Sequence changes in a minibinder directed against a CENP-V/GFA domain-containing protein

The target is a CENP-V/GFA domain-containing protein from Gammaproteobacteria.

Target sequence: MSDSEIPSNPSTSNTDINAQGQCPCGETQFKIVGKPIIRAICHCTICQEFNQGPYGDIVIFRNKDIQLPKDNTVAFKAYAFPPVVQRGKCTACNQPAIEFIPGLTIVPSHTLKDSDVLPEVSFHSFYHRRVEDAQDPLPKYSGYLTSQVCFMGKLMAALLRA

Starting binder sequence: MSKELYELMYEVMKVFLEAILARIAGYKLDDEDGGKISDEELKEIYKIADILADDIMEIIEEYNQ

The two are predicted to dock like this:
């Protein structure tokens, strides 16, 4: 009896991703042409300020996997020092839309809610700053150093697996 | 690893190391998200982060070969 098929290929194809993200009002739109790297919930006070809410629920992509929105639909500001993260809000509705750090693009999960590319949340960072307890069983990193080191580790591991 | 992946991981690592080192060098104890540091201290932090990132990426590259 023939026992084994040729093993499932480790993916001979790029995932054919062609999805769209958008701000709540629809004025800021961007295209998604590659897999997200990772999704996380950040409870830090900068994310609370930027999102005008209890946390940031973010999805991280390689720059090449996002086609940027039209010029002038997003206003960017650095919210922290050193100012390496540029955080953008839609100029029409003033809602979080897209953020940049070197090499990576970060989008709020709400911009992806009608797309098939929204991954599951992987972990929480800066959990000691949470406004309210989370009820999921995901890892929850508290403290500045633990949060930054664990976030970096998770992101680096995800990049190596992609 | 590909050059593109190496450069991306290098940049990502620098972002995190710079933030951590800035916190160690200048953050006030009662401000857990950080404080202000001088421009001179920040330049030194960038230099140290570059050195650490180079060394760590070299180790990661060896481990993944």
């Amino acid at each position: 009896m023939s026992d084994s098929e040729i093993p499932s290929n480790p993916s001979t194809s790029n995932t054919d991703i062609n999805a769209q993200g958008q701000c709540p009002c629809g004025e800021t739109q961007f295209k998604i042409v590659g897999k997200p790297i990772i999704r996380a919930i950040c409870h830090c006070t900068i994310c609370q300020e930027f999102n005008q809410g209890p946390y940031g629920d973010i999805v991280i992509f390689r720059n090449k996997d996002i086609q940027l929105p039209k010029d002038n639909t997003v206003a960017f500001k650095a919210y922290a020092f050193p100012p390496v993260v540029q955080r953008g809000k839609c100029t029409a509705c003033n809602q979080p839309a897209i953020e940049f750090i070197p090499g990576l693009t970060i989008v709020p999960s709400h911009t992806l809610k009608d797309s098939d590319v929204l991954p599951e949340v992987s972990f929480h960072s800066f959990y000691h700053r949470r406004v309210e307890d989370a009820q999921d069983p995901l890892p929850k990193y508290s403290g500045y150093l633990t949060s930054q080191v664990c976030f970096m580790g998770k992101l680096m591991a995800a990049l190596l697996r992609a | 690893m590909s050059k593109e992946l190496y450069e991306l991981m290098y940049e990502v690592m620098k972002v995190f190391l710079e933030a951590i080192l800035a916190r160690i060098a200048g953050y006030k104890l009662d401000d857990e998200d950080g404080g202000k540091i001088s421009d001179e201290e920040l330049k030194e932090i960038y230099k140290i982060a570059d050195i650490l990132a180079d060394d760590i990426m070299e180790i990661i590259e060896e481990y993944n070969q």

All structures and all changes in binding described here are computed predictions, not measurements.

1. The first variant carries p.Leu5Gln in the binder's first helix, where Leu5 rests against target Leu159. It ranks lower than the parent sequence, the best design so far, which is replaced only when a variant outranks it. Gln5 forms a hydrogen bond to the backbone of target Leu159, but this apparently does not repay the loss of leucine's nonpolar contact.

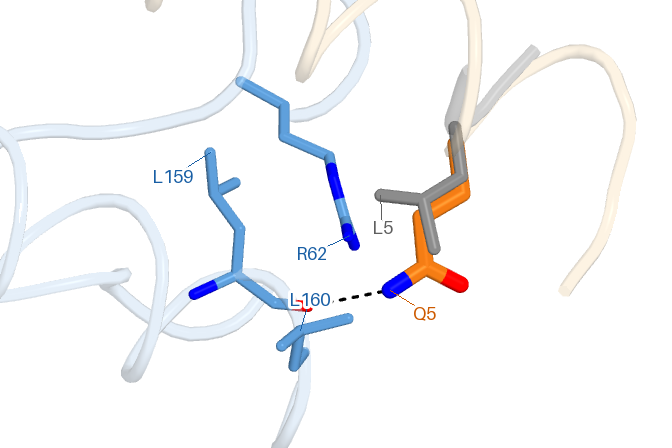
The p.Leu5Gln site with target Arg62, Leu159 and Leu160, showing the old side chain in gray, the new one in orange and target residues in blue. Here and below, any dashes link polar atoms that lie close in one sampled model; a bond that most other predictions lack is treated as absent in the text.

2. The mutations p.Leu5Glu, p.Glu11Ala and p.Met13His alter first-helix residues that respectively contact target Leu159, graze Pro102 and lie against Met156. Predicted affinity falls sharply, and the binder cannot be placed reliably. Polar groups at positions 5 and 13 may suit their hydrophobic neighbours poorly, although the individual effects cannot be separated.

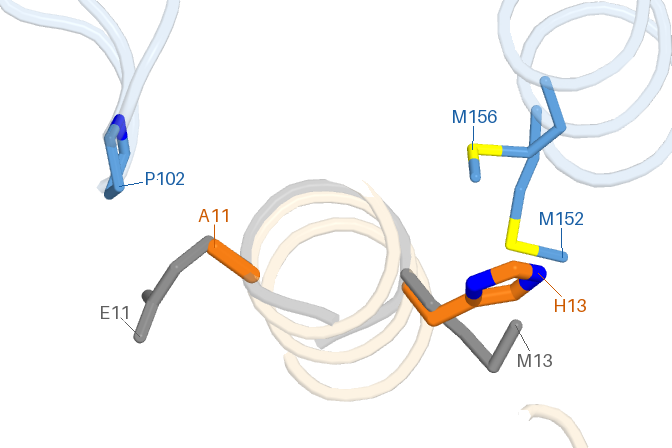
The p.Met13His and p.Glu11Ala sites with target Pro102, Met152 and Met156.

3. This variant combines p.Leu5Ile, p.Arg23Leu and p.Glu32Lys. Binder Leu5 and Arg23 touch target Leu159 and Tyr144 respectively, while Glu32, in the loop between the helices, has no consistent partner. Computed binding goes down steeply, leaving the bound arrangement uncertain. Altered branching, loss of arginine's contact with an aromatic ring and charge reversal could each contribute.

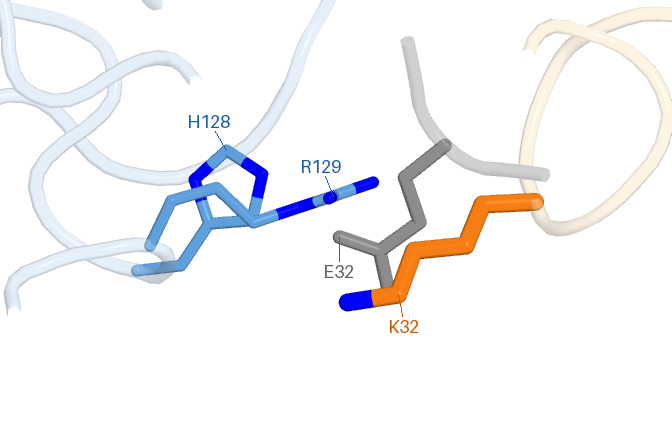
The p.Glu32Lys site with target His128 and Arg129, the variant superimposed on the parent's pose.

4. Here p.Met1Gln accompanies p.Leu8Met. The binder's terminal Met1 only brushes target Leu160, whereas Leu8 sits among target Arg62, Gly103, Leu104 and Leu159. The variant ranks far lower and yields no dependable complex. The more enclosed position 8 is the likelier cause, since flexible methionine may fill a leucine-shaped site poorly, but neither mutation is tested alone.

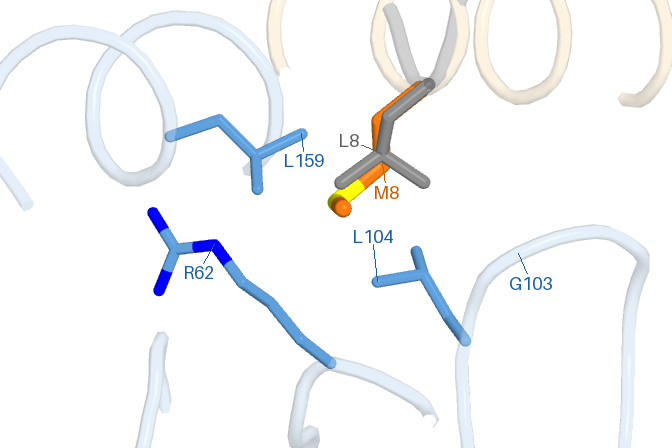
The p.Leu8Met site with target Arg62, Gly103, Leu104 and Leu159.

5. The pair p.Met9Phe and p.Phe16Met changes residues facing a target helix: binder Met9 meets its Met156, Leu159 and Leu160, and binder Phe16 its Gln148, Phe151, Met152 and Leu155. There is a large fall in predicted affinity, with no trustworthy placement. A rigid ring may crowd position 9, or position 16 may be left underfilled.

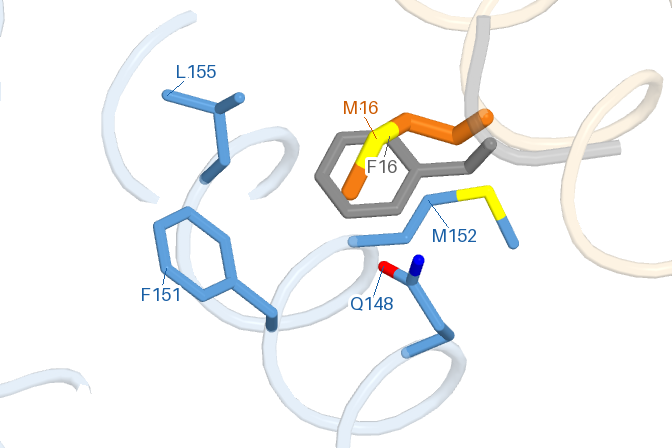
The p.Phe16Met site with target Gln148, Phe151, Met152 and Leu155.

6. The mutations p.Val12Asn and p.Met13Leu replace first-helix neighbours that both touch target Met156, with Val12 also reaching target Leu104 and Leu155. Computed binding goes far down, and the new contacts are unresolved. Burying an amide among hydrophobic side chains is a plausible cost, though the leucine may share responsibility.

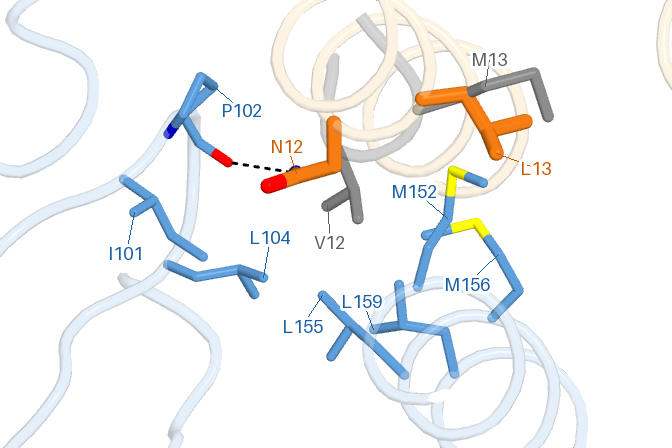
The p.Val12Asn and p.Met13Leu sites with target residues including Leu104, Met152, Leu155 and Met156.

7. With p.Leu5Asn, the binder's leucine beside target Leu159 again gives way to an amide. This variant ranks far below the parent sequence and has no reliable binding geometry. Asparagine is shorter than glutamine and offers less nonpolar surface, which may explain its heavier penalty.

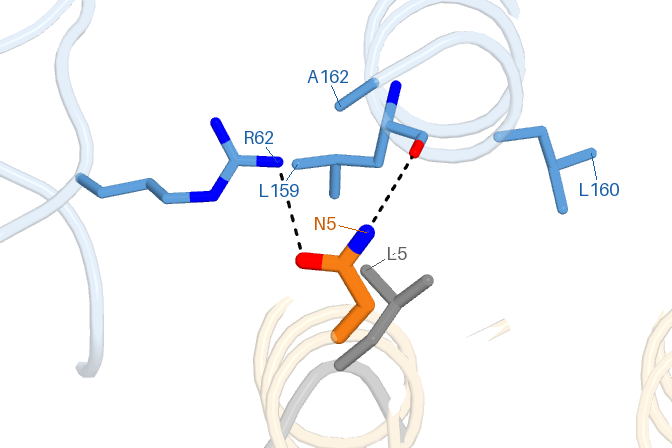
The p.Leu5Asn site with target Arg62, Leu159, Leu160 and Ala162.

8. The mutation p.Ile20Leu exchanges isomers where the first helix meets target Leu145 and Gln148. Predicted affinity falls markedly, and the binder's position becomes uncertain. Because size and hydrophobicity hardly change, side-chain shape probably matters here.

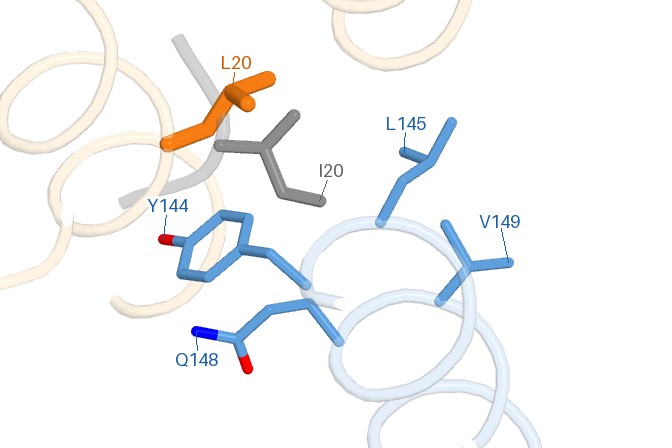
The p.Ile20Leu site with target Tyr144, Leu145, Gln148 and Val149.

9. In the binder's connecting loop, p.Gly35Leu replaces a glycine that has no persistent target contact. The variant ranks higher and becomes the parent sequence. Leu35 also lacks a stable partner, while target Leu145 now meets binder Ile24 instead of Ile20. Direct contacts do not explain the gain; leucine may restrict the loop's flexibility.

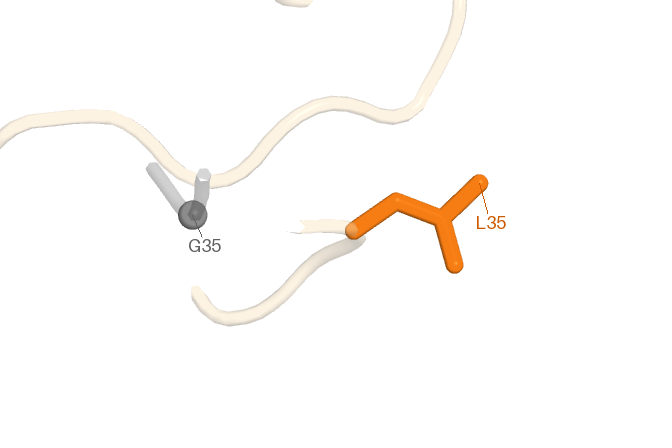
The p.Gly35Leu site, with the earlier binder superimposed on the new pose and no target residue near enough to draw.

10. The same loop receives p.Asp33Arg and p.Ile37Val. Binder Asp33 has no regular partner, and Ile37 leans on target Phe81. Computed binding goes up, and both mutations are carried forward. Arg33 lies against target Ile46, forms a salt bridge with target Glu49 and shares a backbone-to-backbone hydrogen bond with Phe81, while Val37 makes no lasting contact. The arginine's complementary charge is a likely contributor, though it is not isolated.

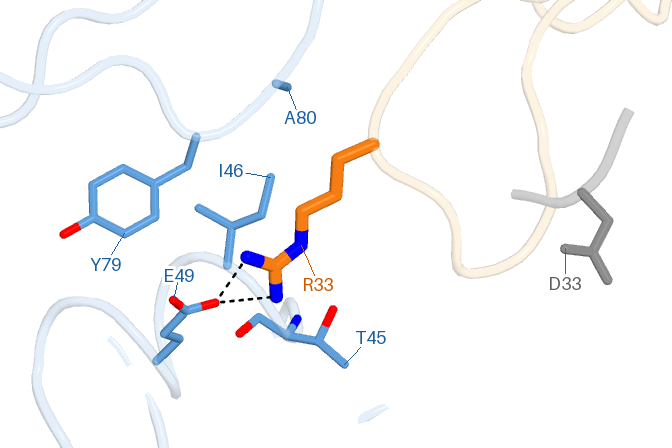
The p.Asp33Arg site with target Thr45, Ile46, Glu49, Tyr79 and Ala80, the earlier binder superimposed on the new pose.

11. The mutation p.Ala22Val enlarges a first-helix residue that does not consistently reach the target. Predicted affinity is essentially unchanged, so the parent sequence stays. Val22 meets target Phe81 and Pro82, binder Ile20 regains target Leu145, and binder Arg23 hydrogen-bonds to target Tyr144. Binder Leu17 loses target Met152, however, so gains and losses may cancel.

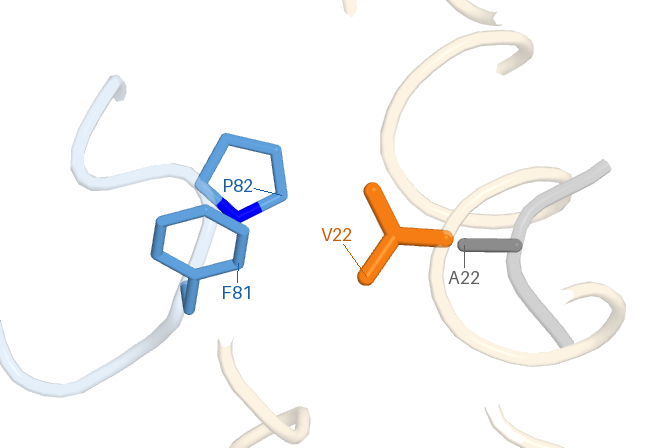
The p.Ala22Val site with target Phe81 and Pro82.

12. With p.Ile20Phe, an aromatic ring replaces the isoleucine now touching target Gln148 and Val149. The variant ranks much lower. Phe20 keeps both partners and adds target Tyr144, whose backbone also bonds to binder Asp30, while binder Leu17 leaves target Met152. These contacts do not readily explain the loss, but as with leucine, departing from isoleucine's β-branched shape may disturb the fit.

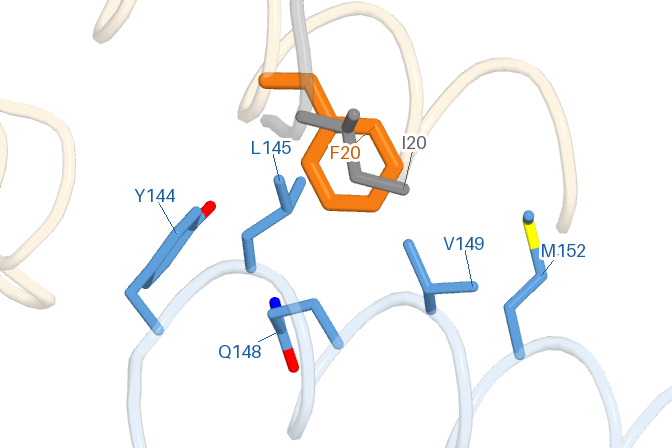
The p.Ile20Phe site with target Tyr144, Leu145, Gln148, Val149 and Met152.

13. The mutations p.Glu7Asp, p.Ala22Val and p.Gly26Thr all affect first-helix positions without sustained target contacts. Predicted affinity rises, and all three enter the parent sequence. Val22 again meets target Phe81 and Pro82, binder Arg23 bonds to target Tyr144, and binder Glu11 leaves target Pro102. Since valine alone is neutral, Asp7 or Thr26 presumably helps, perhaps together with it, although neither steadily touches the target.

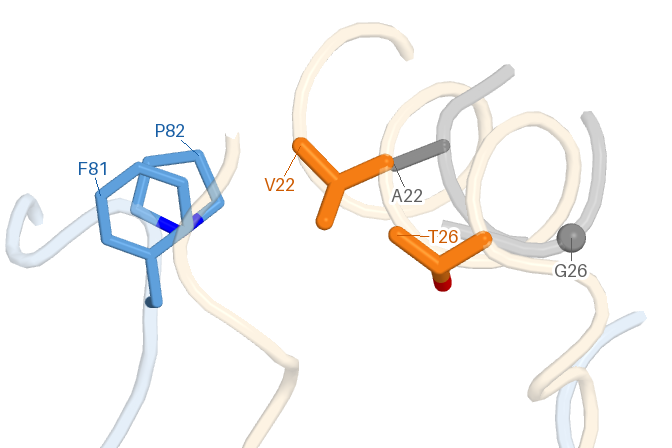
The p.Ala22Val and p.Gly26Thr sites with target Phe81 and Pro82.

14. The mutation p.Asp30Glu lengthens a binder loop residue whose backbone hydrogen-bonds to target Arg129. Computed binding goes down sharply. Glu30 loses that contact, binder Glu32 leaves target Cys44, and binder Arg23 loses its hydrogen bonds to target Phe81 and Tyr144. New contacts from binder Glu11 and Met13 to target Pro102 and Met156 do not compensate. The shorter aspartate may support a loop shape on which neighbouring interactions depend.

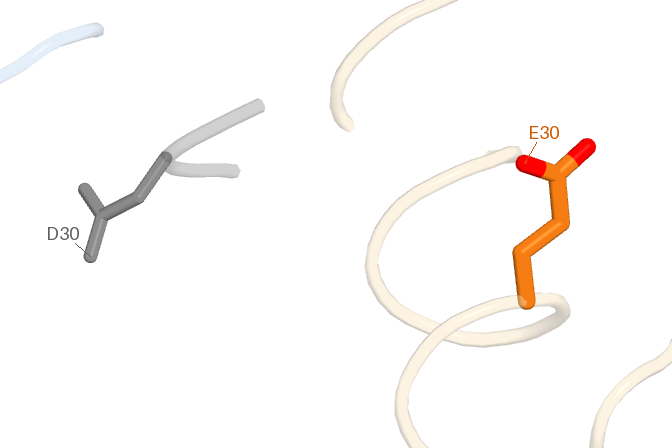
The p.Asp30Glu site, with the earlier binder superimposed on the new pose and no target residue within drawing distance.

15. Here p.Phe16Met joins p.Asp30Glu, changing both the ring against target Gln148, Phe151, Met152 and Leu155 and the loop residue bonded to target Arg129. Predicted affinity falls steeply. Met16 retains only Phe151 and Met152, Glu30 is disengaged, and binder Arg23 again loses both hydrogen bonds. Binder Val12 also leaves target Leu155, although binder Met13, Ala19 and Asn64 gain contacts. Given its effect alone, Glu30 could account for the fall.

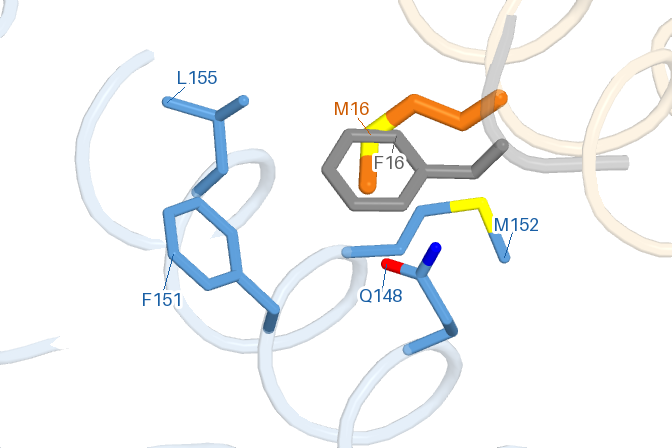
The p.Phe16Met site beside target Gln148, Phe151, Met152 and Leu155.

16. This variant pairs p.Phe16Met, at the same helical contact, with p.Ala19Gln, whose alanine bonds through its backbone to target Tyr144. It ranks about level with the parent sequence, which is retained. Met16 again touches only target Phe151 and Met152. Gln19 keeps the Tyr144 bond, adds another to the backbone of target Pro82 and contacts target Val84, while binder Glu11 and Met13 gain target Pro102 and Met156. Either these additions offset the missing ring, or methionine costs little in this background.

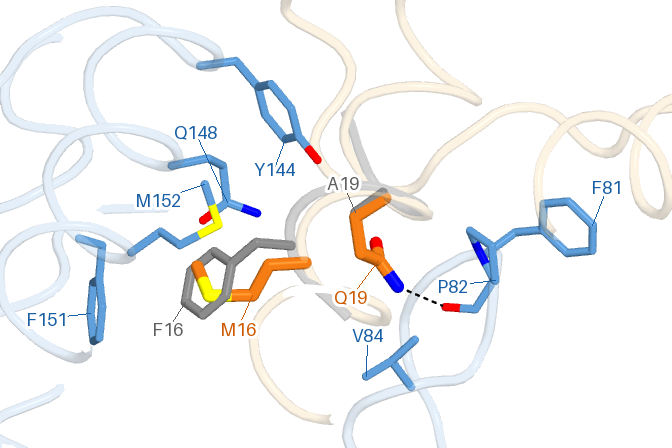
The p.Phe16Met and p.Ala19Gln sites with target residues including Pro82, Val84, Tyr144, Phe151 and Met152.

The best design overall is variant 13, carrying p.Glu7Asp, p.Ala22Val, p.Gly26Thr, p.Asp33Arg, p.Gly35Leu and p.Ile37Val. It ranks far higher than the starting design, and its interface is predicted with confidence.

Final binder sequence: MSKELYDLMYEVMKVFLEAILVRIATYKLDDERGLKVSDEELKEIYKIADILADDIMEIIEEYNQ

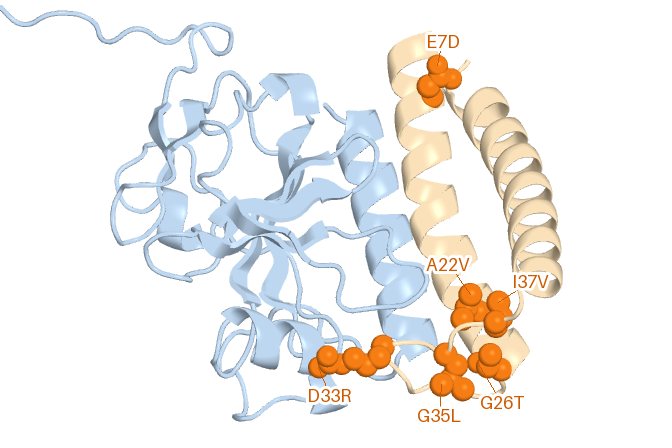
The whole final complex, with the target in pale blue, the binder in pale orange and side chains that differ from the start as orange spheres.

The predictions favor a hydrophobic face on the binder's first helix, formed by Leu5, Leu8, Met9, Val12, Phe16 and Ile20, against target Leu104 and the helix spanning Tyr144 to Leu160. Single mutations support leucine at position 5 and isoleucine at 20; evidence for the others comes from contacts and combined mutations, and Met16 is tolerated alongside Gln19. Binder Val22, Lys36, Val37 and Leu42 supply nonpolar surface around target Phe81, while Arg23 hydrogen-bonds to that residue's backbone and to target Tyr144.

In the binder's loop, the predictions favor leucine over glycine at position 35, the short Asp30, and complementary charges: Glu32 against target Arg129, with hydrogen bonds to target Thr45, and Arg33 against target Glu49. They disfavor polar replacements on the hydrophobic face, leucine or phenylalanine at position 20, and glutamate at 30. Every computed gain leaves the central hydrophobic residues intact and alters the loop or the margins of the interface.